Researcher: The target is UPF0235 protein GQF03_13670 from Sneathiella.

Target sequence: MTLPIRKSDDGVLLDIRLSPNAAQNRIETIFIDGEGRPRLKVKVTAVPEKGKANGALVKLLSKSIKHARGSFDIIAGKLDRNKTVLVKGDPSETEAELKLWLEQF

Starting nanobody, numbered sequentially along the chain: QVQLQESGGGLVQAGGSLRLSCAASGSFILIYETDWDRQAPGKQRELVATINSRGNTNYADSVKGRFTISRDNAKNTVYLQMNSLKPEDTAVYYCNALIKLERDLWYDYWGQGTQVTVSS

Here is the predicted structure of the unmutated complex.
């Protein structure tokens, strides 16, 4: 199964579908979007306004992956449910770490 | 394959009601979750309501108490009952469903959208 990650010069890109206004904060499952791209479905309780949902996304990823919040940048889709998050770090080490982390979903 | 077809949109006066339908057709194992999103011109797409396979529902604050999402499993159809409509509810409404076609693979499907226009 193709994972929703790819290496970059600055770390690893993680492709997300964010559902704001959810009942709870939760990382759910990997799915294939309509363009054939794998994405990680993530729910947050925060509203989508003024970056609150984006902040909640980063907080949830930081806690789950156990990296500091400053290690995460939303580099695409800031105003979209489909987002790309850069997880900063050594690309090969970060990719290996994220592959293990994704096995639980 | 799977298709989602929205229906039930139209023009309605403020204070009125509409019921949107999202019918799933085709070959699939199960529908995990169905969302209604809406998008007004020049605005971000907004998640309005969600119903999952267990029947759990959730709503955007802007529609709580006015909109109700429900499901008819026999028809593979999800409904959005919209009461007490306001001009700010004017948007194209999209159905999105996360559907299992194969063991261990989930796929995301969107309908083409249905226009809701609320006049004052």
């Amino acid at each position: 199964m193709t994972l929703p990650i790819r290496k970059s010069d600055d770390g690893v890109l993680l492709d997300i579908r964010l559902s704001p206004n959810a009942a709870q904060n939760r990382i759910e499952t990997i799915f294939i979007d309509g363009e054939g791209r794998p994405r990680l479905k993530v729910k947050v309780t925060a509203v989508p306004e003024k970056g609150k949902a984006n902040g909640a996304l980063v907080k949830l990823l930081s806690k789950s992956i156990k990296h500091a919040r400053g290690s995460f940048d939303i580099i695409a889709g800031k105003l979209d449910r489909n987002k790309t998050v850069l997880v900063k770090g050594d690309p090969s080490e970060t990719e290996a770490e994220l592959k293990l982390w994704l096995e639980q979903f | 394959q799977v298709q989602l077809q929205e229906s039930g949109g139209g023009l309605v006066q403020a204070g009125g009601s509409l019921r949107l339908s999202c019918a799933a057709s085709g070959s699939f194992i199960l529908i995990y979750e169905t969302d209604w999103d809406r998008q007004a011109p020049g605005k971000q797409r907004e998640l309005v309501a969600t119903i999952n396979s267990r029947g759990n529902t959730n709503y955007a604050d802007s529609v709580k108490g006015r909109f109700t999402i429900s499901r008819d499993n026999a028809k593979n159809t999800v409904y959005l009952q919209m009461n007490s409509l306001k001009p700010e509810d004017t948007a194209v409404y999209y159905c999105n469903a996360l559907i299992k076609l194969e063991r261990d693979l989930w796929y995301d499907y969107w309908g083409q959208g249905t226009q809701v226009t609320v006049s004052s």

Modeller: All structures and outcomes here are computed predictions, not experimental measurements.

Researcher: The first trial makes Asp35Tyr and Asp108Arg in the binder. Asp35 forms a salt bridge with target Arg81. Asp108 forms one with target Arg17, rests against Phe31 and Asp33, and hydrogen-bonds backbone to backbone with Ile32.

Modeller: The pair is predicted to be severely damaging, leaving no reliable bound structure. Both acids disappear, and an arginine facing target Arg17 probably adds repulsion, though the blame cannot be divided.

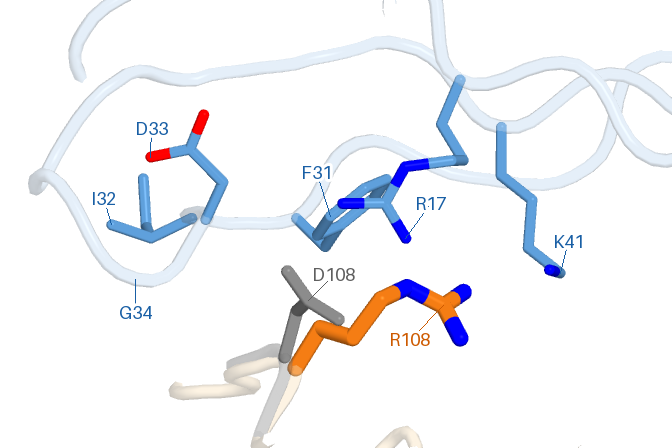
Asp108Arg overlaid on the earlier pose near target Arg17 and Phe31, with the old side chain gray, the new one orange and target residues blue. The close-ups each come from a single predicted structure, whose polar contacts are dashed; the text goes by what most predictions agree on, which may be fewer bonds.

Researcher: What about Leu98Val? This CDR3 leucine lies against target Phe31 and Lys41.

Modeller: It is predicted to be damaging, and the binder's placement becomes uncertain. Valine is one carbon shorter and may not reach that surface.

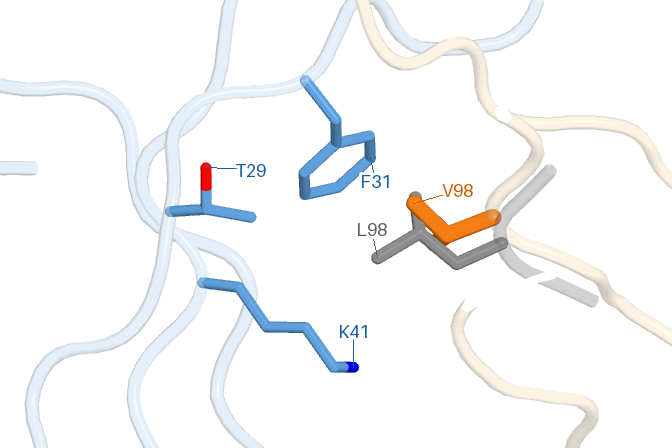
Leu98Val with target Thr29, Phe31 and Lys41.

Researcher: Next come Tyr32Lys and Tyr107Leu. Binder Tyr32, in CDR1, grazes target Glu28, while Tyr107, in CDR3, leans on target Ile32.

Modeller: Together they are predicted to be damaging. No dependable pose emerges, so whether lysine reaches the target's glutamate, or which mutation costs more, is unclear.

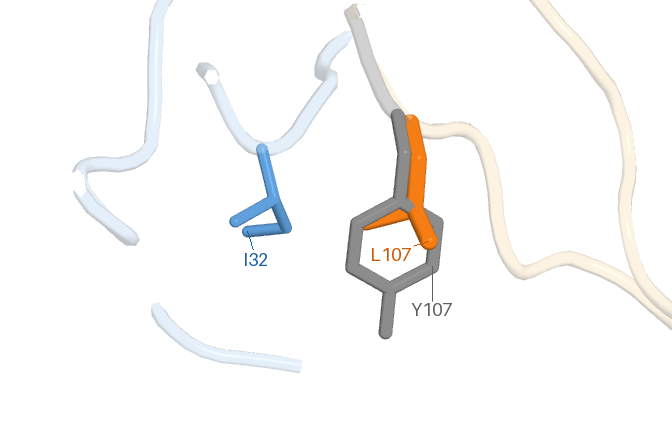
Tyr107Leu beside target Ile32.

Researcher: And Glu33Gln with Asn58Phe? Binder Glu33 bridges to target Lys41 and Lys43, although Glu28 is close. Asn58, in CDR2, touches target Ala22 and hydrogen-bonds to Asn21's backbone.

Modeller: That combination is predicted to be very damaging, with no convincing complex. Losing the charge between two lysines is a plausible cause, but so is placing a bulky ring against the target's loop.

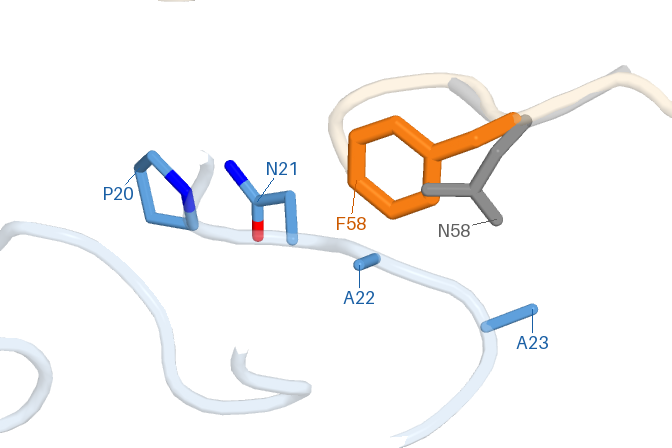
Asn58Phe overlaid on the earlier pose near target Asn21 and Ala22.

Researcher: Suppose we combine Leu98His and Trp106Tyr. Both original residues contact target Phe31; Leu98 also meets Lys41, and Trp106 pairs its backbone with target Ile32.

Modeller: The change is predicted to be highly damaging, and the docking is unresolved. Polar histidine may suit Phe31 poorly, though the tyrosine could contribute.

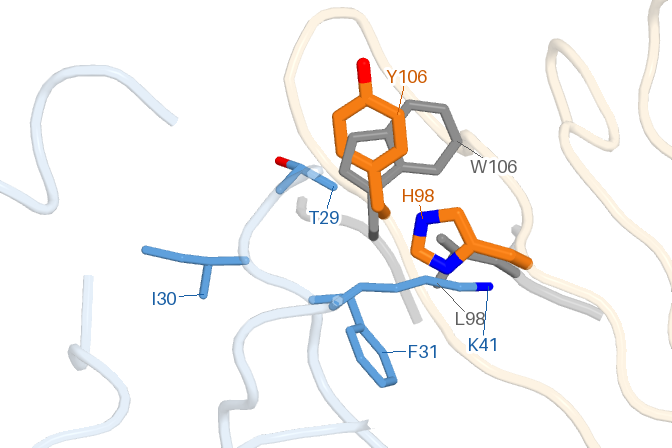
Trp106Tyr and Leu98His with target Thr29, Phe31 and Lys41.

Researcher: How does Asp35Lys fare alone, replacing the CDR1 partner of target Arg81?

Modeller: Reversing that charge is predicted to be severely damaging. There is no trustworthy pose, but a lysine near target Arg81 and Lys41 is likely to be repelled.

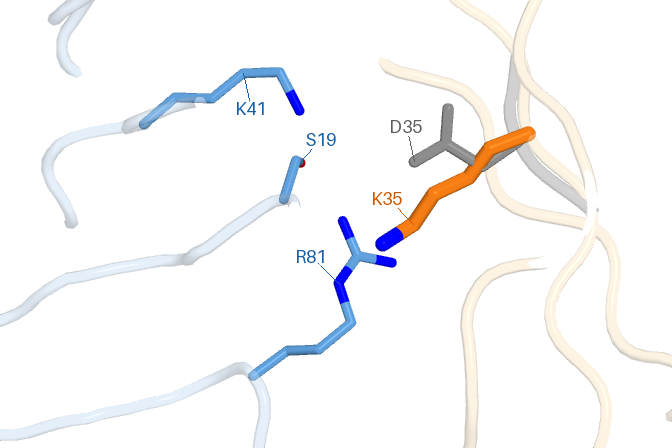
Asp35Lys overlaid on the earlier pose near target Lys41 and Arg81.

Researcher: Take Asn96Lys with Tyr107Phe. Asn96, in CDR3, only brushes target Arg17, and Tyr107 sits on target Ile32.

Modeller: These are predicted to be damaging and give no settled binding mode. Phenylalanine lacks only a hydroxyl, so I suspect the positive charge near target Arg17.

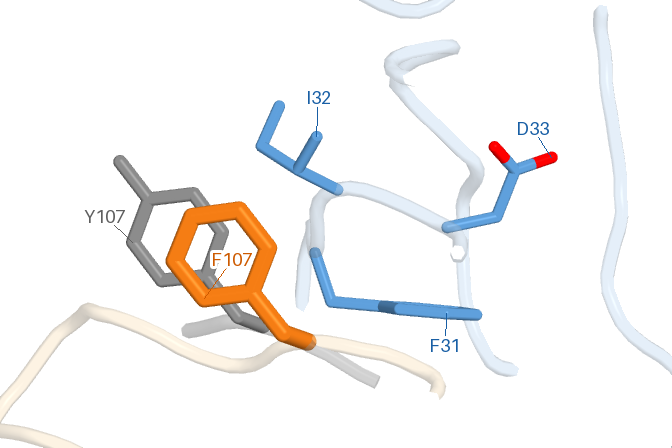
Tyr107Phe with target Phe31, Ile32 and Asp33.

Researcher: What of Glu33Val and Tyr107Leu, changing the residues that meet the target's two lysines and its Ile32?

Modeller: They are predicted to be strongly damaging, without a credible complex. The earlier pair containing Tyr107Leu costs less, which suggests that removing binder Glu33's salt bridges matters.

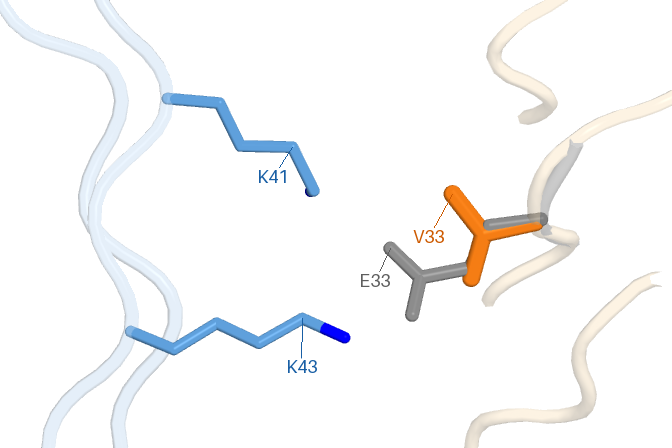
Glu33Val overlaid on the earlier pose near target Lys41 and Lys43.

Researcher: Now Tyr32Asn and Tyr107Met, at the light contact with target Glu28 and the contact with target Ile32.

Modeller: This trial is predicted to be damaging, so the starting design remains the incumbent. With the pose undetermined, contacts cannot explain why.

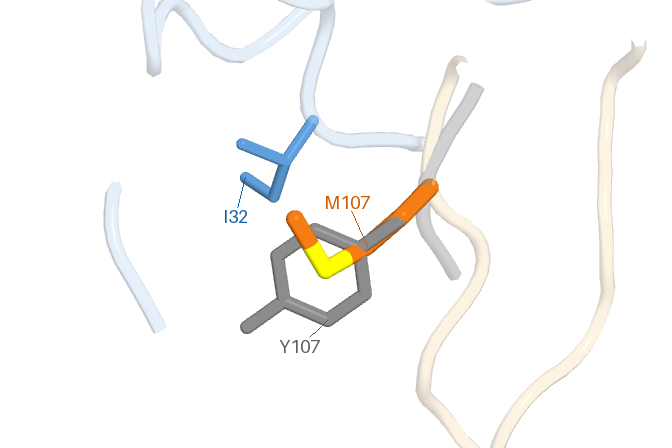
Tyr107Met beside target Ile32.

Researcher: Consider Trp106Lys. The tryptophan covers target Phe31, and its backbone bonds to target Ile32.

Modeller: It is predicted to be advantageous and becomes the incumbent. Lys106 keeps both contacts, and also touches and hydrogen-bonds to target Thr29. Binder Tyr32 now meets Thr29 too, while Asn58 loses its bond to target Asn21. Lysine probably fits because its carbon chain can lie along the ring while its tip reaches a polar partner.

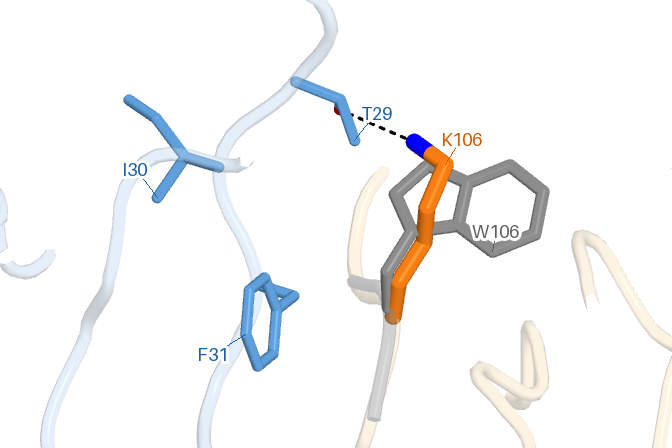
Trp106Lys with target Thr29, Ile30 and Phe31.

Researcher: On that background, what do Tyr107Phe and Asp108Glu do? Tyr107 contacts target Ile32; Asp108 engages target Arg17, Phe31, Asp33 and the Ile32 backbone.

Modeller: The two are predicted to be advantageous, and both carry forward. Those contacts persist, and Glu108 adds a hydrogen bond to target Gly34's backbone, despite nearing the like charge of target Asp33. Binder Asp35 switches from target Arg81 to Lys41, and framework Leu47 leaves Arg81. Glutamate's extra reach may help, but it is not isolated here.

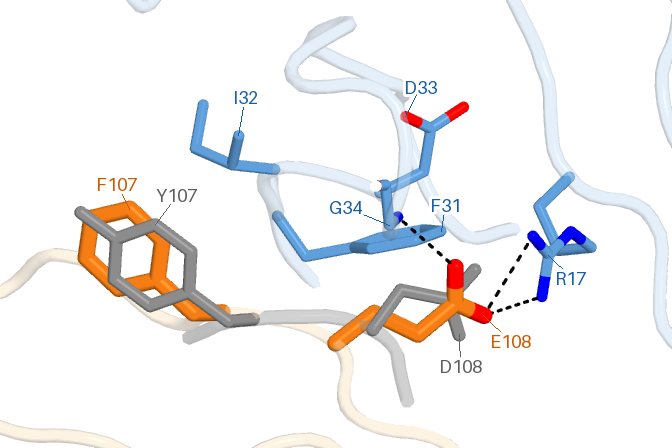
Asp108Glu and Tyr107Phe with target Arg17, Ile32, Asp33 and Gly34.

Researcher: Then Glu33Gln with Glu108Gln? These glutamates pair with target Lys41 and Lys43, and with target Arg17, respectively.

Modeller: Neutralizing both is predicted to be very damaging, and no reliable pose survives. Glutamine keeps roughly the same shape, so lost charge is the likely cause.

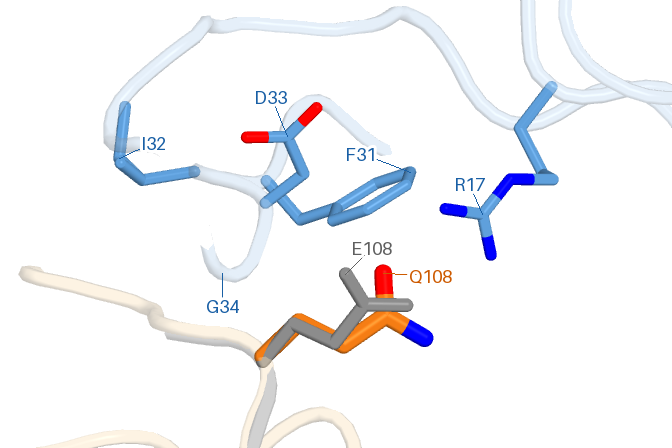
Glu108Gln overlaid on the earlier pose near target Arg17 and Gly34.

Researcher: Next are Leu98Ile and Phe107Arg. In the incumbent, Leu98 touches target Phe31 and Phe107 touches target Ile32.

Modeller: This pair is predicted to be strongly advantageous and joins the incumbent. Ile98 contacts both target Phe31 and Lys41, Arg107 still lies on target Ile32, and binder Asp35 returns from Lys41 to Arg81. Isoleucine may fill its site better, while arginine offers a long stem for packing with a water-friendly tip. These modest contact changes don't fully explain the gain, and neither mutation can claim it alone.

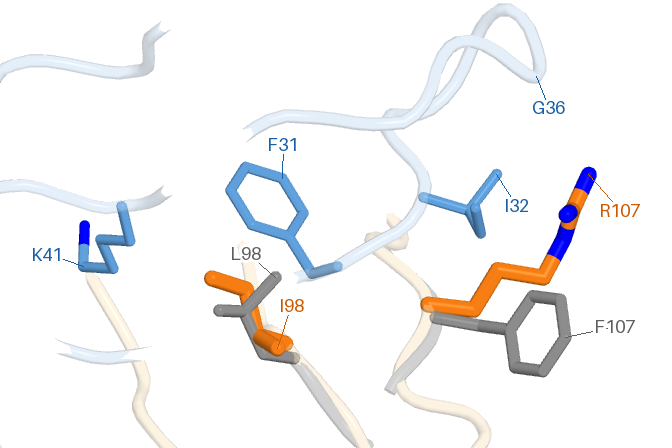
Leu98Ile and Phe107Arg with target Phe31, Ile32 and Lys41.

Researcher: What about Asn52Asp and Asn58Asp in CDR2? Asn52 has no stable contact, and Asn58 rests on target Ala22.

Modeller: They are predicted to be damaging. Asp52 just reaches target Lys43, and Asp58 keeps Ala22 and bonds to Ala23's backbone. However, binder Arg54 approaches target Arg26, Asp35 gains a bridge to target Lys41, and Ile98 loses that lysine. The added acids may pull the interface out of its better arrangement.

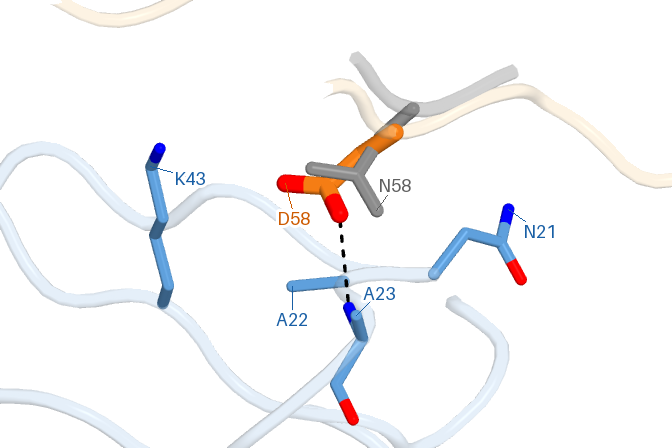
Asn58Asp with target Ala22, Ala23 and Lys43.

Researcher: And Leu101Glu, at a CDR3 position with no lasting target contact?

Modeller: It is predicted to be tolerated, with essentially no change, so the incumbent stays. The glutamate finds no partner either and presumably faces solvent. Binder Arg107 slips off target Ile32 without evident cost.

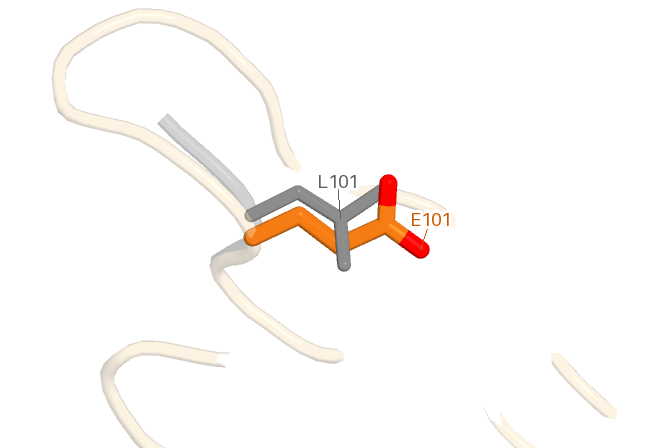
Leu101Glu, with no target residue near enough to draw.

Researcher: How about Glu108Gln by itself? The glutamate bridges to target Arg17, touches Phe31 and Asp33, and bonds to the backbones of Ile32 and Gly34.

Modeller: On its own it is predicted to be damaging. Gln108 retains the packing and the bond to target Ile32, but loses Arg17 and Gly34. That points to the carboxylate itself being valuable.

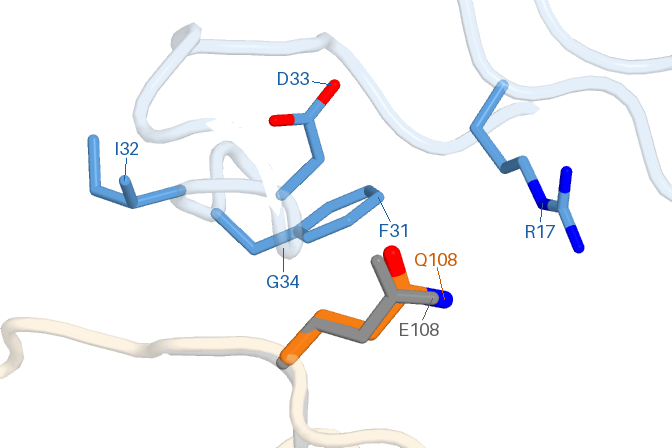
Glu108Gln with target Arg17, Ile32 and Gly34.

Researcher: Take Asp35Gly with Thr50Asn. Asp35 pairs with target Arg81, and Thr50, in CDR2, skims target Lys43.

Modeller: These are predicted to be tolerated, about level with the incumbent, and are not kept. Neither new residue holds a steady contact, and binder Asn58 leaves target Ala22. The Asp35 bridge seems dispensable in this design, so the earlier cost of lysine there may reflect repulsion more than a missing bond.

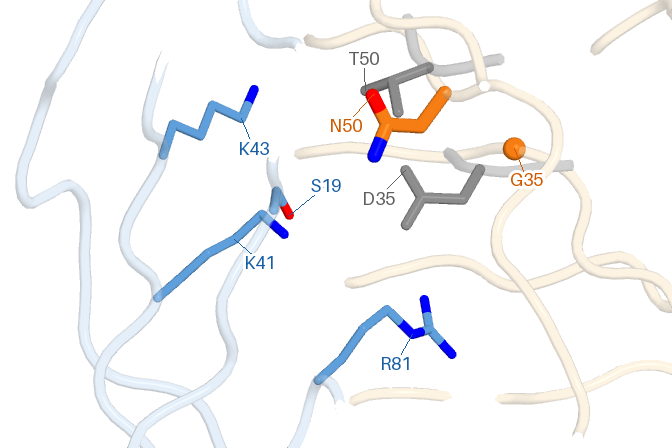
Asp35Gly and Thr50Asn with target Lys41, Lys43 and Arg81.

Researcher: What happens with Ile29Leu and Asn58Asp? Binder Ile29, in CDR1, makes no consistent contact; Asn58 touches target Ala22.

Modeller: The result is predicted to be damaging. Leu29 stays clear of the target, while Asp58 keeps target Ala22 and adds bonds to Lys43 and Ala23's backbone. Binder Asp35 gains target Lys41 and Leu105 gains target Ile32, but Ile98 loses its packing on Lys41 and Lys106 its packing on Thr29. Both Asp58 variants loosen Ile98, hinting that new polar bonds here come at the expense of CDR3's fit.

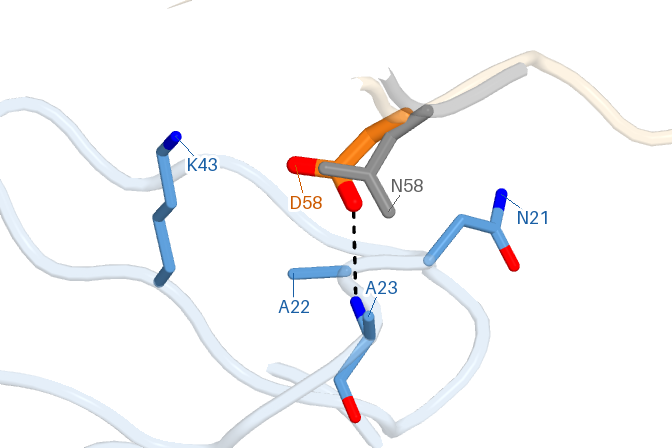
Asn58Asp with target Asn21, Ala22, Ala23 and Lys43.

Researcher: And Tyr32Leu with Arg107Tyr? Binder Tyr32 now hydrogen-bonds to target Glu28 and lies on Thr29, while Arg107 contacts target Ile32.

Modeller: That pairing is predicted to be damaging. Tyr107 still meets target Ile32, but Leu32 loses both contacts, and Lys106 stops packing against target Thr29. Leucine lacks tyrosine's reach and hydroxyl, a plausible cause, although giving up the arginine may matter too.

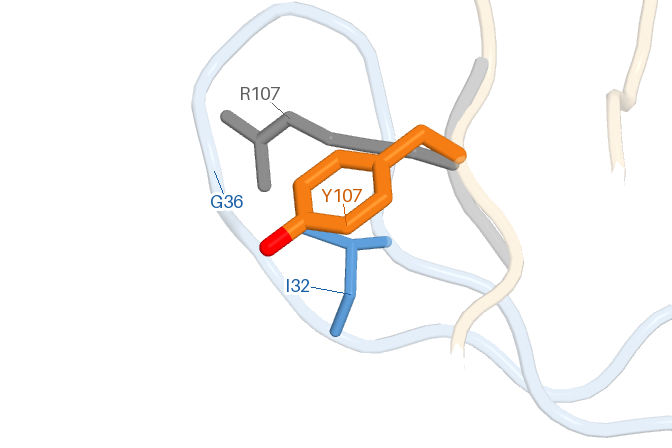
Arg107Tyr with target Ile32 and Gly36.

Researcher: Which design comes out best overall?

Modeller: The incumbent, carrying Leu98Ile, Trp106Lys, Tyr107Arg and Asp108Glu. Its modelled interface is confident, and it is predicted to bind far better than the start.

Final sequence: QVQLQESGGGLVQAGGSLRLSCAASGSFILIYETDWDRQAPGKQRELVATINSRGNTNYADSVKGRFTISRDNAKNTVYLQMNSLKPEDTAVYYCNAIIKLERDLKREYWGQGTQVTVSS

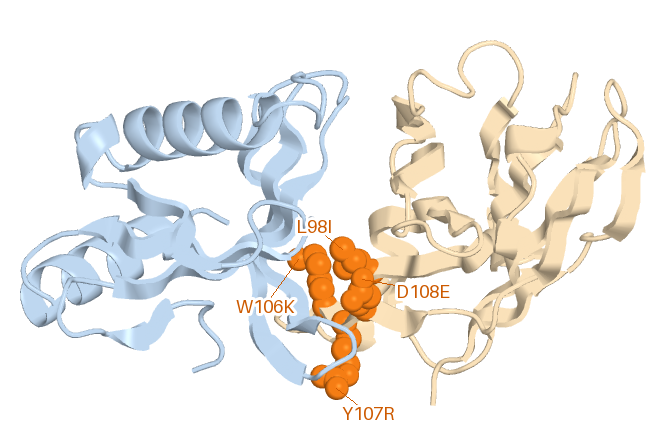
The whole final complex, target pale blue and binder pale orange, with side chains that differ from the start as orange spheres.

Researcher: What does this target want from a binder?

Modeller: The predictions favor a CDR3 that lies along the target's strand from Thr29 to Asp33, with binder positions 106 and 108 bonding to the Ile32 backbone. They favor isoleucine at 98 against target Phe31 and Lys41, lysine at 106 reaching target Thr29, and glutamate at 108 pairing with target Arg17. Arginine at 107 belongs to the best combination, though its own contribution is unresolved.

In CDR1, they favor keeping Glu33 between target Lys41 and Lys43, and Tyr32 beside target Glu28 and Thr29, although neither is mutated alone. Binder Asp35 and framework Asp37 pair with target Arg81; the former looks dispensable, and the latter is untested.

They argue against positive charge at binder position 35 and probably 96 and 108, against neutralizing the glutamates at 33 and 108, and against valine at 98. Extra acid is not automatically useful either: both designs with Asp58 gain polar bonds yet are predicted to bind less well.